Client: The target is a MacB-like periplasmic core domain-containing protein.

Target sequence: MITRISDVSYNTVGFIHDKVIEDASTSQIGFIEGDAVLDLHKNTIGYILFGRIEDMHHDALAYIEGDILYDATHTVIAYLYSERIEDAFHNTVGYVHNQADKSMIAALIIFGFISLI

Starting minibinder: MKKIVLKVDGKYAKHIEKDIKEFFKKIGVDLEIEDSGKPDYENAKEVAKQFLNEEDLEELDEALEEKEKRNGSLSAEDIIVKYARAILRKLEQQ

Computed backbone of the complex, before any changes:
């Protein structure tokens, strides 16, 4: 499954291609292996499991609860809907085309694979 | 369904408790999390013995000790997530 992510002007900012994260030019920039999130060099940069996004030391960076992405102090970062991404103030900042796992979208935001927030 | 009680500090567990309980339910375990005021490592280890062999348990104990040393404390969430992750990885090998 391929999911395209765009900004509010429908400019592509990235793709999720199964377990591969791609930039707007479809170049591979990251990977998911099990619960590990990897950079383009296959170095582990963090983890995501059970709605929890973690750094290299398994310390919490963020949480997904329903449609809401929280940071480690439980402050809202974003709202992640089926086809739409909002910032903490409910401004639409991007769109998700062909739906994706909210944990994947959250990982893209937290680890900087996309820069919508 | 086999019932297992994990006695932990309830702090942090509330944020991800639903997802962890759903995971255990899928493997036939009714996981109950009881707030005991501080982590009960022996209770958590007894729960984990039902899924993990001695080598896995030693690795988990070392990981928990390292996290506690680095962070100065060990939360209920850290304990629950580490046990659930270890169990998940073991089950995926089967």
């Amino acid at each position: 499954m391929i999911t395209r992510i765009s900004d509010v002007s429908y400019n592509t900012v990235g793709f999720i291609h199964d377990k591969v994260i791609e930039d707007a030019s479809t170049s591979q920039i990251g990977f998911i292996e099990g619960d590990a999130v990897l950079d383009l060099h296959k170095n582990t940069i963090g983890y995501i499991l059970f709605g929890r996004i973690e750094d290299m030391h398994h310390d919490a960076l963020a949480y997904i609860e329903g449609d809401i992405l929280y940071d480690a102090t439980h402050t809202v970062i974003a709202y992640l809907y089926s086809e739409r991404i909002e910032d903490a103030f409910h401004n639409t900042v991007g769109y998700v085309h062909n739906q994706a796992d909210k944990s994947m979208i959250a990982a893209l935001i937290i680890f900087g694979f996309i820069s919508l927030i | 369904m086999k019932k297992i009680v994990l006695k932990v500090d309830g702090k942090y567990a509330k944020h991800i408790e639903k997802d962890i309980k759903e995971f255990f339910k899928k493997i036939g375990v009714d996981l109950e999390i009881e707030d005991s005021g501080k982590p009960d490592y022996e209770n958590a280890k007894e729960v984990a013995k039902q899924f993990l062999n001695e080598e896995d348990l030693e690795e988990l104990d070392e990981a928990l000790e390292e996290k506690e040393k680095r962070n100065g404390s060990l939360s209920a969430e850290d304990i629950i997530v580490k046990y659930a992750r270890a169990i998940l990885r073991k089950l995926e090998q089967q």

Consultant: Every structure and effect on binding here is a computed best guess, not a measurement.

Client: The binder's Glu77 packs against target Arg52 and Tyr63, with a salt bridge to the first and a hydrogen bond to the second. Would mutating glutamate 77 to leucine be a step backward?

Consultant: Yes, predicted binding worsens, and no reliable pose emerges. Leucine can make neither polar bond, which probably explains the loss.

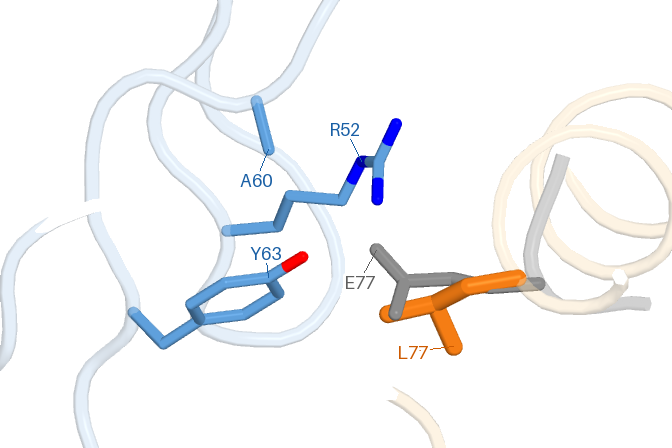
Glutamate 77 to leucine, with the old side chain gray, the new one orange, and target Arg52 and Tyr63 blue. The close-ups each come from a single predicted structure, whose polar contacts are dashed; the text counts only contacts that most of the models share.

Client: Next come arginine 70 to tyrosine, asparagine 71 to arginine and valine 81 to aspartate. On the target, Arg70 engages His57 and Asp59, Asn71 hydrogen-bonds to Asp59, and Val81 touches Arg52. Stronger binding or weaker?

Consultant: Much weaker in the prediction, with no trustworthy pose. Disrupting the bonds to Asp59 or burying a charge at position 81 could be responsible.

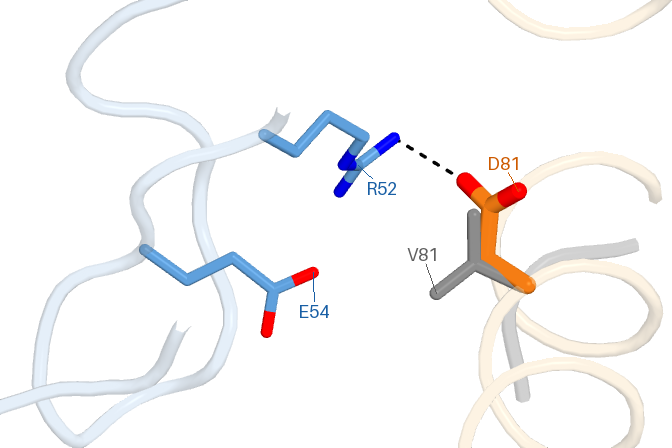
Valine 81 to aspartate, near target Arg52 and Glu54.

Client: Take isoleucine 16 to leucine, glutamate 77 to isoleucine and valine 81 to leucine. All the original residues touch target Arg52, and Ile16 and Glu77 also meet Tyr63. Does this favour binding or disfavour it?

Consultant: It is predicted to disfavour it, leaving the placement uncertain. Losing Glu77's polar bonds may be enough, though the conservative mutations could contribute.

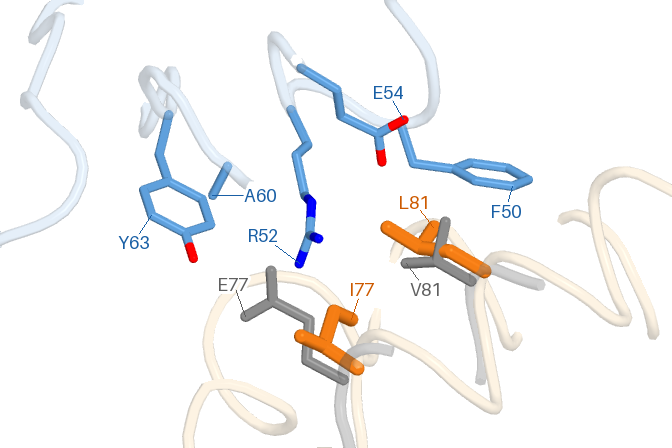
Valine 81 to leucine and glutamate 77 to isoleucine, with target Phe50, Arg52 and Tyr63.

Client: Lys67 pairs with target Asp59 and bonds to the backbone of His57 and His58. Arg85 pairs with target Asp35 and Glu54 and touches Leu49 and His58. With lysine 67 to tyrosine and arginine 85 to valine, does the binder hold on differently?

Consultant: Yes, its modelled hold is far poorer, without a dependable pose. Both mutations remove positive charges facing acidic target residues, a likely cause.

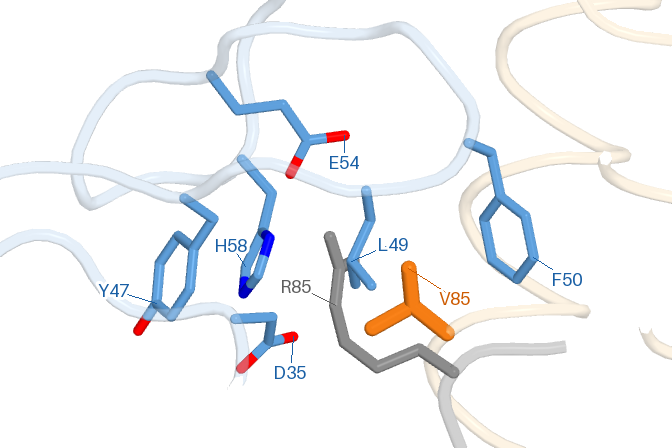
Arginine 85 to valine, with target Asp35, Glu54 and His58.

Client: Ile16 rests against target Arg52 and Tyr63, and Ala84 against target Phe50. Would isoleucine 16 to tryptophan with alanine 84 to glycine be a setback?

Consultant: Yes, computed binding worsens and the pose is unresolved. Tryptophan may be too bulky, while glycine may loosen its helix.

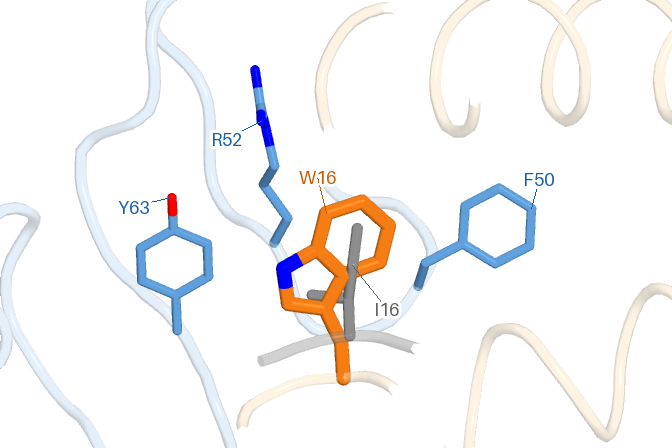
Isoleucine 16 to tryptophan, with target Phe50, Arg52 and Tyr63.

Client: Glu77 and Asp78 form salt bridges with target Arg52, and Val81 lies against it. Stronger or weaker with glutamate 77 to isoleucine, aspartate 78 to valine and valine 81 to glycine?

Consultant: Far weaker, by prediction, with no convincing placement. Arg52 presumably loses both its charge partners and its packing.

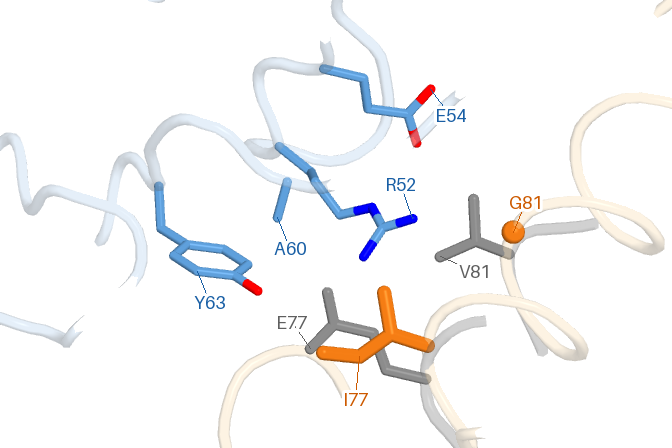
Glutamate 77 to isoleucine and valine 81 to glycine, laid onto the parent's pose near target Arg52 and Tyr63.

Client: Lys82 only grazes target His58, while Arg89 pairs with target Asp35. Does lysine 82 to phenylalanine with arginine 89 to lysine favour binding?

Consultant: It does in the prediction, and this variant becomes the parent for the next step. Phe82 settles against His58, while Lys89 makes no lasting target contact. The ring's packing plausibly supplies the gain, though neither mutation appears alone.

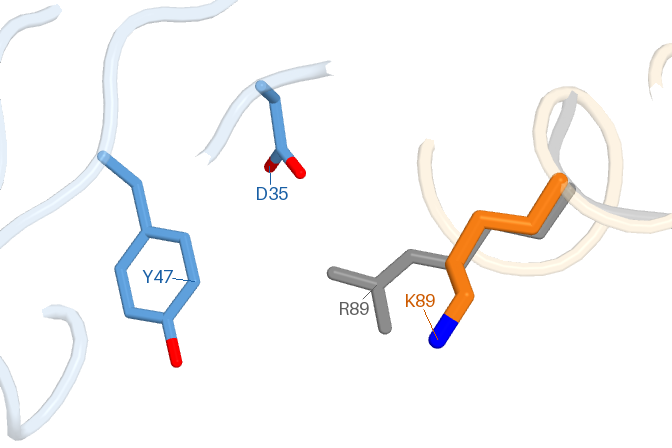
Arginine 89 to lysine, with target Asp35 and Tyr47.

Client: In this parent, His15 touches target Tyr63 and Glu65 and hydrogen-bonds to His74, while Arg70 leans on target His57. Do histidine 15 to lysine and arginine 70 to glutamate alter the hold?

Consultant: Yes, the binder is expected to lose hold, and its position is unclear. Lysine may fit poorly where the ring was, or glutamate may repel target Asp59.

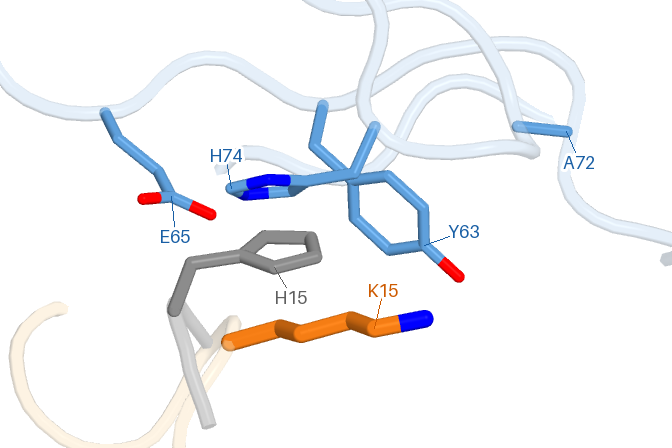
Histidine 15 to lysine, with target Tyr63, Glu65 and His74.

Client: Asn71 bonds to target Asp59, and Glu77 to target Arg52 and Tyr63. Would asparagine 71 to aspartate with glutamate 77 to glutamine be a step backward?

Consultant: Yes, a large one for predicted binding, with no reliable pose. The shapes hardly change, so charge is the likely cause: Asp71 would face another acid, and Gln77 cannot form a salt bridge.

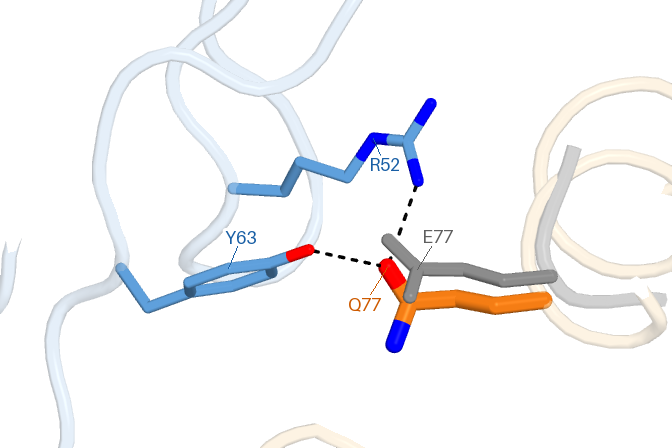
Glutamate 77 to glutamine, with target Arg52 and Tyr63.

Client: Now glutamate 77 to isoleucine and phenylalanine 82 to leucine. Glu77 holds target Arg52 and Tyr63, and Phe82 meets target His58. Stronger or weaker?

Consultant: Weaker as modelled, and the pose is doubtful. The missing glutamate is again a suspect, so this says little about Leu82.

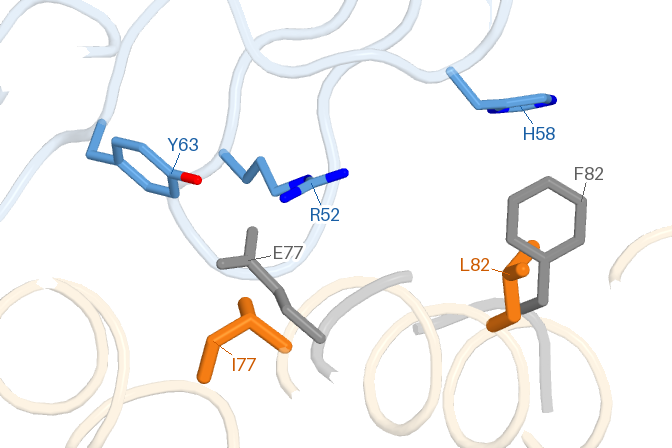
Glutamate 77 to isoleucine and phenylalanine 82 to leucine, with target Arg52, His58 and Tyr63.

Client: Ile16 and Glu77 both lie against target Arg52 and Tyr63. Do isoleucine 16 to tyrosine and glutamate 77 to tyrosine favour binding or disfavour it?

Consultant: They strongly disfavour it in the prediction, which finds no clear arrangement. The rings may crowd one patch, besides removing the salt bridge.

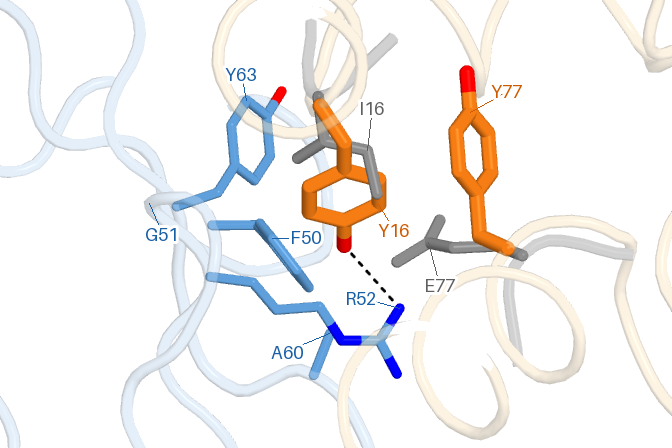
Isoleucine 16 and glutamate 77 each to tyrosine, with target Phe50, Arg52 and Tyr63.

Client: Lys67 bonds to target Asp59 and the His58 backbone, but sits near the target's like-charged Arg52. Does lysine 67 to asparagine change the hold?

Consultant: Yes, the computed hold falls sharply, leaving no credible pose. Asparagine is shorter and neutral, and the lysine's bonds apparently outweigh any repulsion from Arg52.

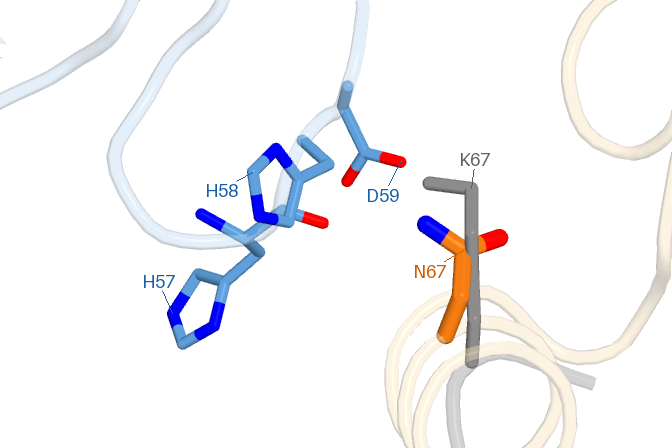
Lysine 67 to asparagine, laid onto the parent's pose near target His57, His58 and Asp59.

Client: Phe23 sits against target Phe50. Would phenylalanine 23 to glutamate be a step backward?

Consultant: No, a predicted step forward, giving a new parent. Glu23 touches target Leu49 and Phe50, and binder Leu88 now reaches Phe50. However, His15 lets go of target His74, and Asp19 loses a hydrogen bond to target Gly51. These contacts don't clearly explain the gain.

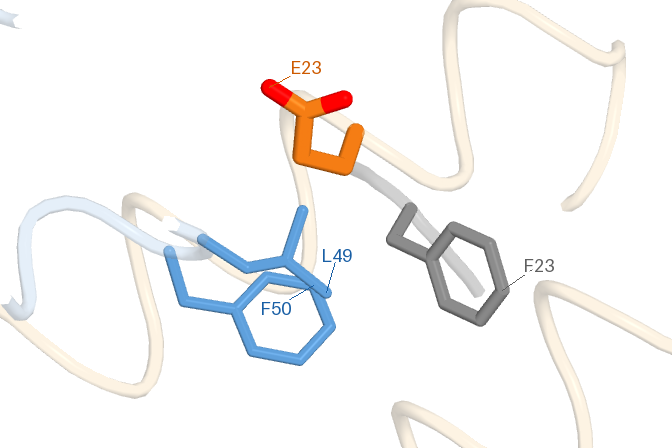
Phenylalanine 23 to glutamate, with the old binder laid onto the new pose near target Leu49 and Phe50.

Client: Asp19 touches target Phe50 and Gly51, and Val81 target Arg52. Stronger or weaker with aspartate 19 to glutamate and valine 81 to isoleucine?

Consultant: Weaker, according to the prediction. Both keep their contacts and Ile81 adds Phe50, but binder Glu23 and Leu88 lose target Leu49. The larger side chains may nudge the binder off that residue.

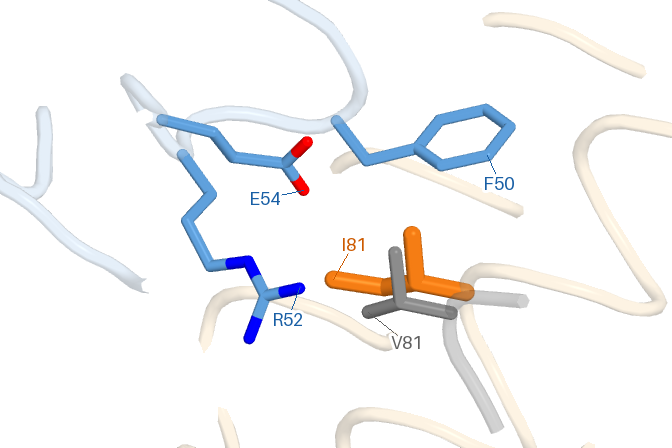
Valine 81 to isoleucine, with target Phe50, Arg52 and Glu54.

Client: Leu88 covers target Leu49 and Phe50. Does leucine 88 to tyrosine favour binding or disfavour it?

Consultant: Neither, it seems from the prediction, so the parent stays. Tyrosine touches the same residues, suggesting room for either side chain.

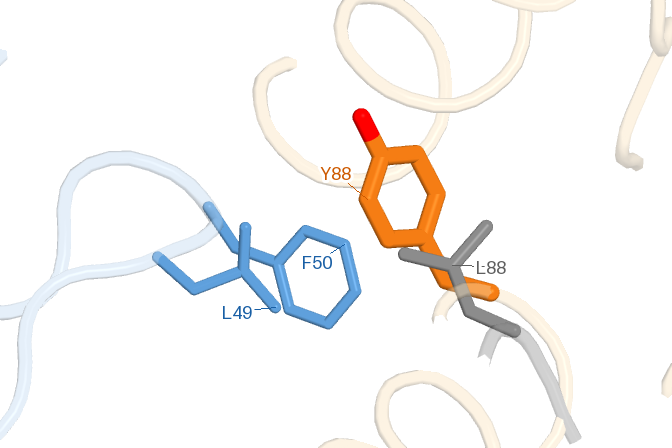
Leucine 88 to tyrosine, with target Leu49 and Phe50.

Client: Consider aspartate 19 to asparagine, valine 81 to methionine and leucine 88 to tyrosine. Between them, the old residues touch the target's stretch from Leu49 to Arg52. Is the hold any different?

Consultant: Yes, it is predicted to hold better, and becomes the parent. Asn19 hydrogen-bonds to the target backbone at Phe50 and Ile64, Met81 spans target Phe50 and Arg52, and Tyr88 keeps Phe50, although contact with Leu49 shrinks. An amide can donate hydrogen bonds where aspartate cannot, and methionine offers flexible reach. Since Tyr88 alone changes little, either or both of the others probably help.

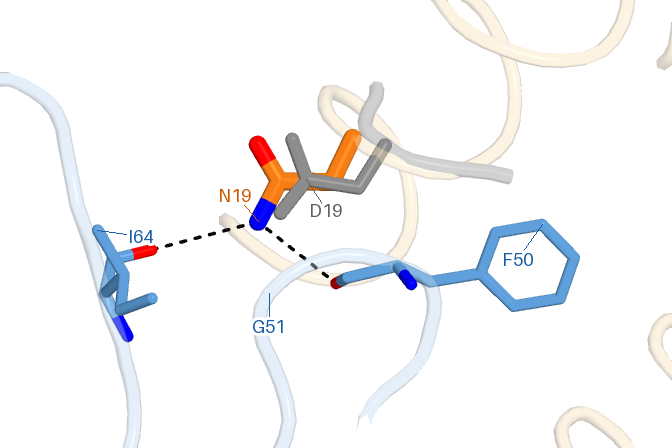
Aspartate 19 to asparagine, with target Phe50, Gly51 and Ile64.

Client: Ile20 touches target Phe50, while Ile27, on the same helix, has no consistent target contact. Would isoleucine 20 to methionine with isoleucine 27 to leucine set the binder back?

Consultant: No, predicted binding improves, and both are kept. Met20 still meets Phe50, and Leu27 makes no lasting contact. Elsewhere, His15 regains target His74 while packing less on Glu65, and Arg85 settles against target His58. Subtle repacking is possible, but the cause is unclear.

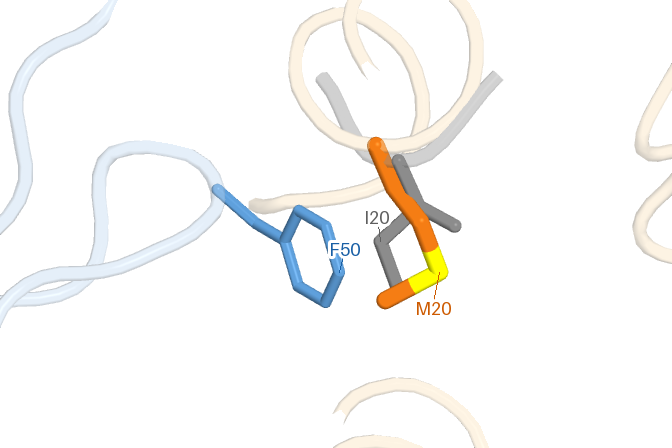
Isoleucine 20 to methionine, with target Phe50.

Client: Which design comes out best overall?

Consultant: This last parent, with a confident modelled interface and far better predicted binding than the start. It carries Asn19, Met20, Glu23, Leu27, Met81, Phe82, Tyr88 and Lys89.

Final sequence: MKKIVLKVDGKYAKHIEKNMKEEFKKLGVDLEIEDSGKPDYENAKEVAKQFLNEEDLEELDEALEEKEKRNGSLSAEDIIMFYARAIYKKLEQQ

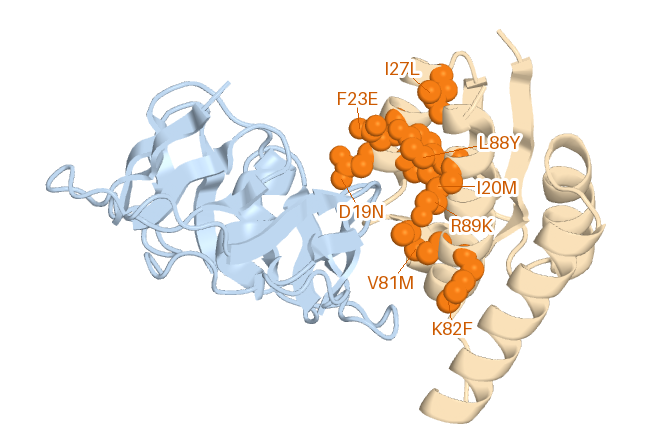
The final complex, with the target pale blue, the binder pale orange and the mutated side chains as orange spheres.

Client: What does this target want from a binder?

Consultant: The predictions favour matched charges around a packed target Phe50. Acidic Glu77 and Asp78 meet target Arg52. Basic Lys67 and neutral Asn71 meet target Asp59, while Arg85 pairs with target Asp35 and Glu54. Lys89 also reaches Asp35 in the final model.

Around Phe50, the favoured design has flexible methionines at 20 and 81, a small Ala84, and an amide at 19 that bonds to the target backbone. Glutamate is preferred to phenylalanine at 23, and leucine or tyrosine serves at 88. Binder His15 and Ile16 cover target Tyr63, and a ring at 82 meets target His58.

The predictions argue against replacing Glu77 or shortening Lys67 to asparagine. More tentatively, since these mutations come in groups, they disfavour removing the charges at 78 and 85, large rings at 16, acids at 70, 71 or 81, and glycine in the helix at 81 or 84.